Side-chain changes in a minibinder against a SIMPL domain-containing protein

The target was a SIMPL domain-containing protein from Spirochaetales, and the sequence used may be one domain of it. Its modelled binding site combined a largely hydrophobic surface of helix and strand with a methionine-rich stretch nearer the C-terminus.

Target sequence: MKKTKNYLLAVFLITLCTTTAFAQNHPQKHMPRQQPQEPRTISVSGSGSVKLPADTAKLTFSVVTKEATALASVQNNAKKMNKVYDALKKIGISEDNISTSNYSLYQETFWKDGKDIPGQYVTSNNIIVVLDDVEKSGLVIDTAIEAGVNQMNGISFFVKDSKEALDQARKLAFQQAKEKAELYATEAGCKVGKVMSIMENSGSYPVVREMADAKMMTTSNSTMISAGQDSITATVSVVFELR

Starting minibinder, 77 residues: MEEILKRFREKGVRVELEMAAFHGNILMLFFNVYDENGDQVLFRYKYYPIDDPDDKEEIERLVEKGFEKVLEKVESS

Co-folded model of the target and the binder:
Amino acid sequence: MKKTKNYLLAVFLITLCTTTAFAQNHPQKHMPRQQPQEPRTISVSGSGSVKLPADTAKLTFSVVTKEATALASVQNNAKKMNKVYDALKKIGISEDNISTSNYSLYQETFWKDGKDIPGQYVTSNNIIVVLDDVEKSGLVIDTAIEAGVNQMNGISFFVKDSKEALDQARKLAFQQAKEKAELYATEAGCKVGKVMSIMENSGSYPVVREMADAKMMTTSNSTMISAGQDSITATVSVVFELR
Amino acid sequence: MEEILKRFREKGVRVELEMAAFHGNILMLFFNVYDENGDQVLFRYKYYPIDDPDDKEEIERLVEKGFEKVLEKVESS
């Protein structure tokens, strides 16, 4: 009995309050802990994307050498590293765009008859190439392999400076949110007012496509595919006042 | 693909797709071949145009093509 009557009155009062907003001449008493009249609002989200083809490549190669002595392994590695450097310079890669990392030397061991048996000495050294002309990636890879590279550790394609594109995506995202808010406000017989809040989702990151695992004889079969940046996307949630 | 892998084993080697990457509509594949001692005997790069990078069947076909080309190199040695 009381529950049904209260429910209908609450619904009716909410509707009546929205339709009688023009009766503003009645003074309201100040009451402690009373909430002020809440503004009517609309919450929308928008997204924006800017197409941004990759213009830069980062290629990480390795030269691995194995020899019977540590000295021979290190010397052979240095010789091959120099050949790779020289070959890359011959095709026009600046020394400023070539660096090395992750140098290591260790001796292999083999388990046999309950013992570790010493093996060859392994030297590994990485070469990192940053290409400002991503279209040269195939030539650089071919050149490096012919010169002595025997392992590939990483390849990525990206945009060197994406700040302007991200800012443009943010503008497009906000424009879309505003257009949505204006559409809804018009259908409701209202207008979009001031911005009450803005919440941004995190910005750009490269698109990574995972290949479905083909069953291979070897390793974990998780093969990383780097698909370079195609676009930068921003997403915002905006609360507007309705007037 | 099982036939191709069997032929690698018949040559006494193990093949590995070390890395695959896309650049635009180009699929890039890097292969290692190891002997019975775990020593690398071949390192090969293959580079294929791909119409749709989201097409799993095309990707798998091109990967298999890459393994076959590496096998041809191993068998001609």

All structures and binding outcomes here were predicted by computation, and none was measured. Each design was made from and compared with the reference, the best design up to that point. Mutations always refer to the binder, and target residues are marked as such.

After E18A and A21E, the binder was predicted to hold the target far more loosely than the starting reference did. Both positions lay in the first strand, where E18 had rested against target Q151 and hydrogen-bonded to the backbone of target M152, while A21 grazed target I155 and I225. The design could not be placed reliably on the target. Losing the hydrogen bond or putting a charge among hydrophobic groups might each explain this.

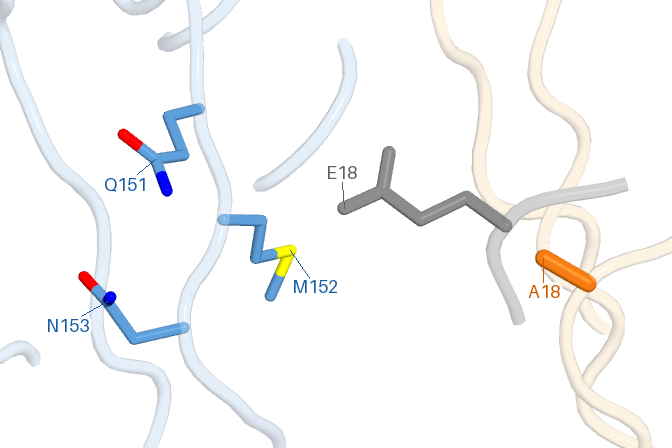
E18A is shown near target Q151, M152 and N153, with the old side chain gray, the new one orange and target residues blue. In every panel, a dashed line is a polar contact in that particular model; the text goes by what most predictions agree on, which may be fewer bonds.

Pairing M19S with F43T greatly weakened predicted binding. M19, in the first strand, had lain against target M152, N153 and I155, and F43, in the third, against target I145 and V149 through M152. No dependable complex emerged. Small polar side chains probably could not cover this surface, though their effects were not separated.

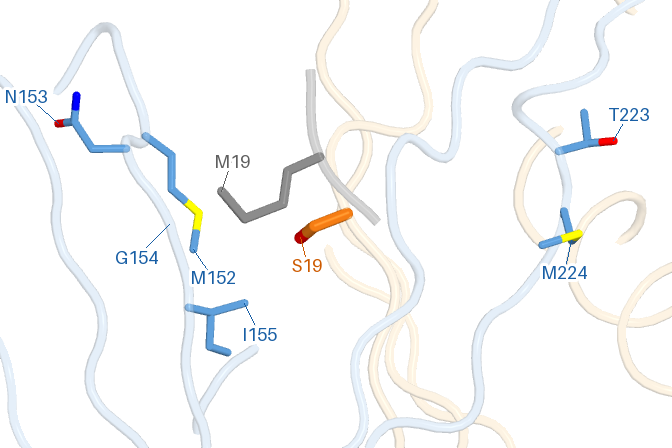
M19S is shown with target M152, N153, I155 and M224.

In the M19K and Q40P design, the modelled hold on the target was far weaker, again without a trustworthy bound arrangement. Lysine brought a charge to the mostly nonpolar surroundings of M19. Proline removed the amide through which loop residue Q40 had hydrogen-bonded to the side chain and backbone of target N150. Either could have been costly.

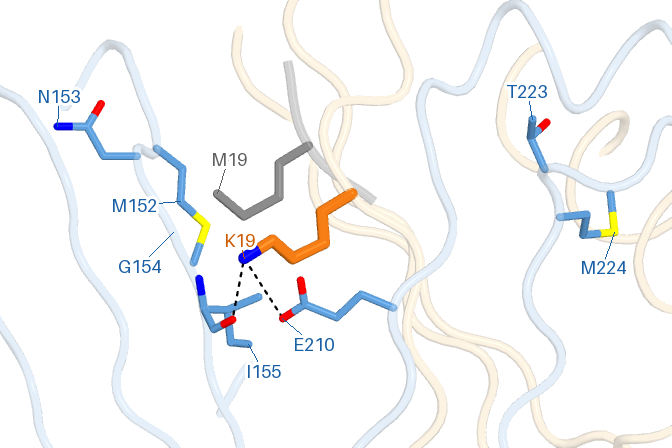
M19K is shown among target M152, I155, E210 and M224.

Should H23L be made, the prediction ran, recognition of the target would continue about unaltered. Leucine met target V134 and F157 just as this first-strand histidine had, suggesting that the contact did not require a ring or polar atoms. The starting design remained the reference.

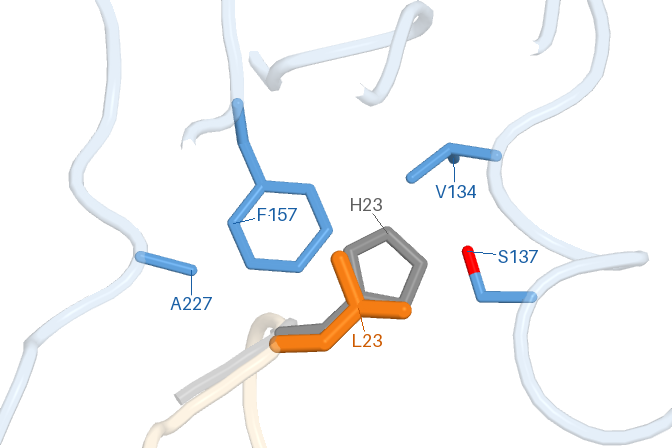
H23L is shown beside target V134, S137, F157 and A227.

With Y45A, predicted binding improved greatly. The third-strand tyrosine had leaned on I141 and D142 of the target, which alanine only brushed. Elsewhere, binder Y47 gained contact with target G138 and a hydrogen bond to target D142, and binder A21 settled against target I155, although a backbone bond between binder A20 and target I225 was lost. The bulky ring may have kept its neighbours from seating well. This design became the reference.

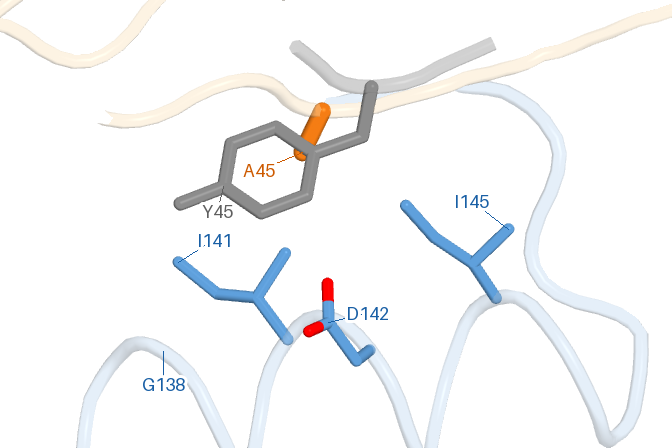
Y45A is shown facing target G138, I141, D142 and I145.

Upon Y47K and E60F, the complex was predicted to form more readily. In the third strand, K47 stayed against target G138 and replaced the tyrosine's hydrogen bond to target D142 with a salt bridge. In the second helix, F60 touched target M216 as glutamate had, but offered a nonpolar ring that plausibly suited methionine better. Binder L17 and E18 also gained backbone hydrogen bonds with target T223 and M224, respectively. Both mutations entered the reference, though this comparison alone could not divide the credit.

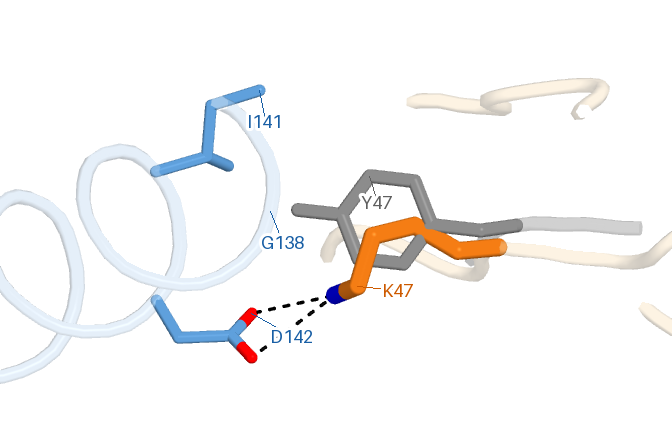
Y47K is shown with target G138, I141 and D142.

After E18L and Q40E, the binder was expected to grip the target far more loosely than the reference did. L18 kept the main-chain pairing with target M224, but its hydrocarbon side chain could not hydrogen-bond to the backbone of target M152. E40 lost the glutamine's bonds to target N150 and hardly reached it. Polar contacts had thus gone at both positions.

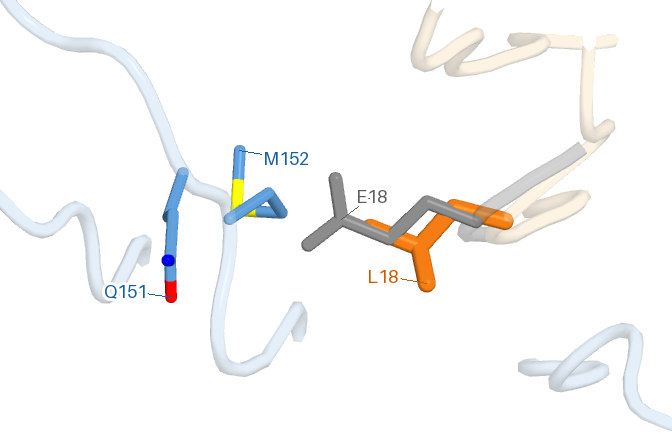
E18L is shown next to target Q151 and M152.

Combining Q40E with F60Y weakened computed binding. This time E40 kept a hydrogen bond to target N150 but lost the one to its backbone, perhaps because glutamate lacks glutamine's side-chain donor. Y60 made no lasting contact, whereas F60 had rested on target M216, and nearby binder I59 came away from target A212. Either mutation could have contributed.

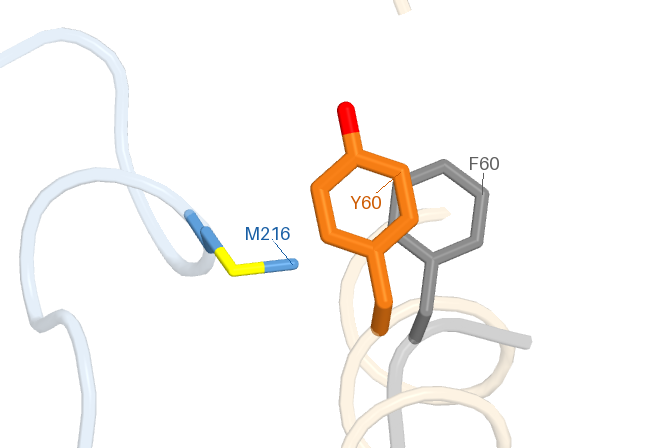
F60Y is shown with target M216.

In the E18Q and F43H design, the predicted hold was far weaker, and no reliable placement was found. Glutamine removed the charge from the side chain that had bonded to the backbone of target M152, while histidine offered a smaller, more polar ring to the patch around target I145 and V149. Which mattered more remained unclear.

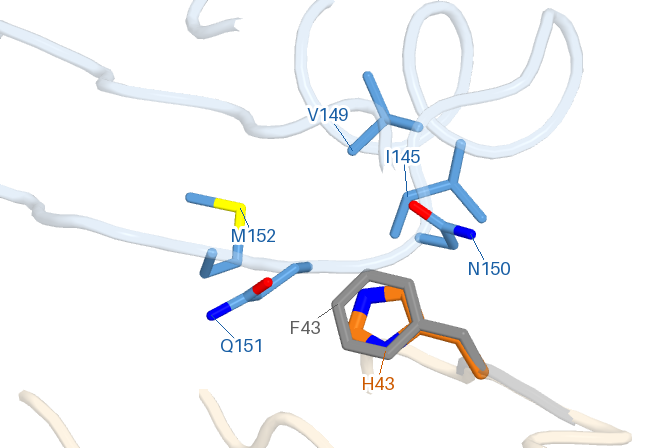
F43H, laid onto the earlier design's pose, is shown with target I145 and V149 through M152.

With F30M and F60Y in place, recognition of the target was expected to deteriorate sharply. F30, in the second strand, had nestled against target I141, M152 and I155, and a flexible methionine may have filled that space less well than a flat ring. However, F60Y also added a hydroxyl beside target M216, and the model gave no credible complex in which to tell the effects apart.

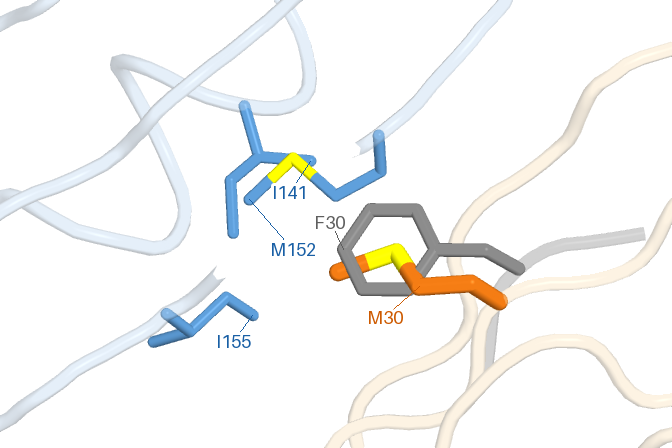
F30M is shown among target I141, M152 and I155.

With A21T alone, modelled binding weakened greatly. Threonine kept the contact with target I155 and even added a hydrogen bond to the backbone of target S226. Yet binder E18 and A20 lost their main-chain bonds to target M224, and binder M19 lost its contact with that residue. The branched side chain probably disturbed the pairing of the strands, costing more than the new bond returned.

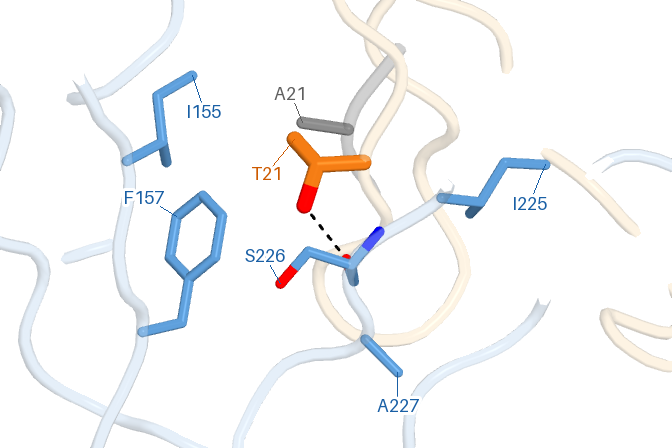
A21T is shown near target I155, F157, I225 and S226.

Upon K47Y, the complex was predicted to form about as readily as the reference did. The restored tyrosine lay against target G138 and D142 and exchanged the salt bridge for a hydrogen bond. Either interaction seemed to serve, which suggested that E60F had supplied most of the earlier joint gain. The reference kept K47.

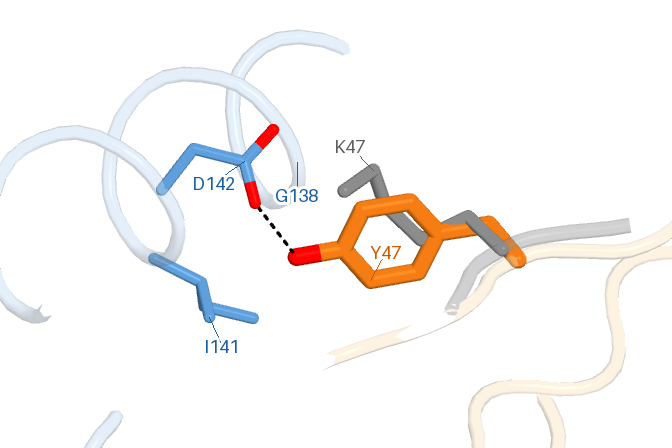
K47Y is shown beside target G138, I141 and D142.

After Q40Y, the binder was computed to hold on far more loosely, and its position on the target became uncertain. A large aromatic side chain presumably could not reproduce the hydrogen bonding of glutamine to target N150 from this loop.

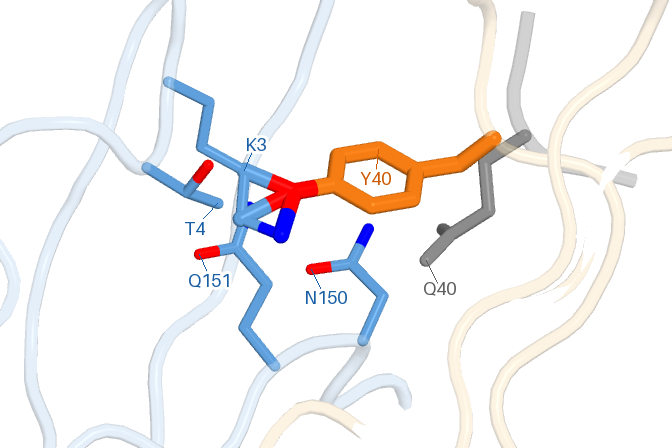
Q40Y is shown with target K3, T4, N150 and Q151.

Introducing N32K and F43Y strengthened predicted binding. In the second strand, N32 had scarcely reached target N150, whereas the longer lysine lay along target Q151 and hydrogen-bonded to it. Y43 preserved most of the phenylalanine's packing and added a hydrogen bond to the backbone of target M152. Binder E18 gained packing against target Q151 and M152, while binder Q40 kept only its bond to the backbone of target N150. Adding polar contacts while retaining the ring was a plausible benefit, but neither mutation was tested alone. Both were carried into the reference.

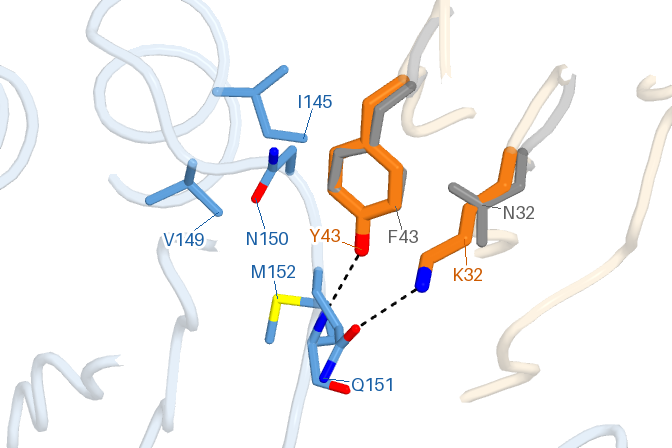
F43Y and N32K are shown with target I145 and V149 through M152.

In the E18I design, the binder's predicted hold was far weaker. Like leucine before it, isoleucine retained the main-chain pairing with target M224 but lost the bond to the backbone of target M152. The glutamate's packing also disappeared, and binder K32 let go of target Q151. This single mutation suggested that E18 both anchored the binder and helped position the lysine.

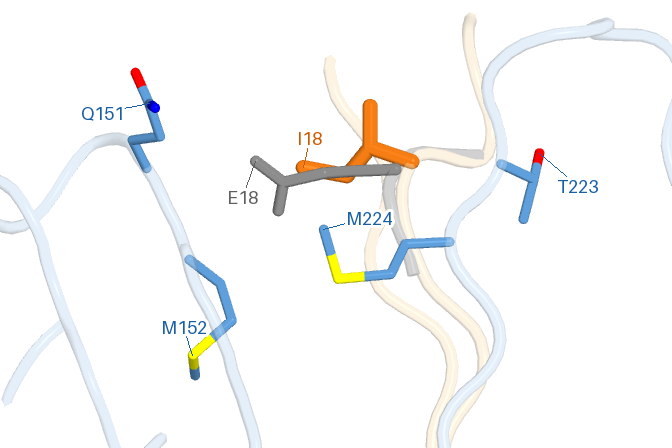
E18I is shown near target Q151, M152, T223 and M224.

The best design overall carried N32K, F43Y, Y45A, Y47K and E60F, and was predicted to bind far better than the start.

Final sequence: MEEILKRFREKGVRVELEMAAFHGNILMLFFKVYDENGDQVLYRAKKYPIDDPDDKEEIFRLVEKGFEKVLEKVESS

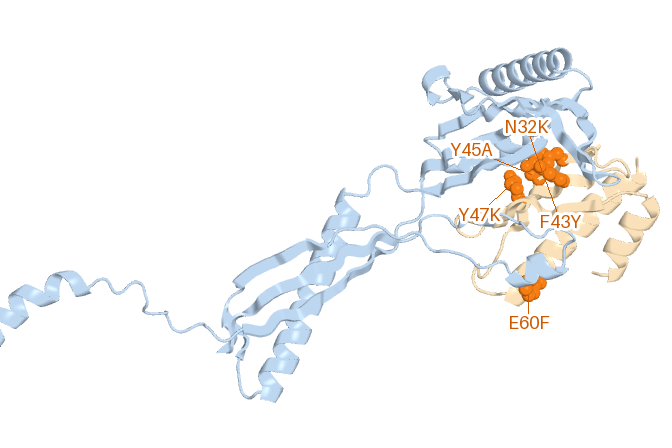
The final complex is shown with the target pale blue, the binder pale orange and the side chains that differ from the start as orange spheres.

The predictions favored a binder whose first strand paired through its backbone with target M224, S226 and G228, with a small alanine at position 21. Binder M19, M28 and F30 supplied nonpolar cover for target I141, M152, I155 and F157. Around target N150 through M152, the preferred set was glutamate at 18, glutamine at 40, and lysine at 32 together with tyrosine at 43. Alanine was strongly preferred to tyrosine at 45, and phenylalanine appeared to suit position 60, which finally rested on target D213 and M217. Position 23 accepted histidine or leucine, and position 47 lysine or tyrosine.

The clearest things to avoid, according to the predictions, were an aliphatic side chain at 18, threonine at 21 and a bulky ring at 40 or 45. Polar replacements for M19, smaller polar residues at 43, methionine at 30, glutamate or proline at 40 and tyrosine at 60 also looked unfavorable, although each was seen only alongside another mutation.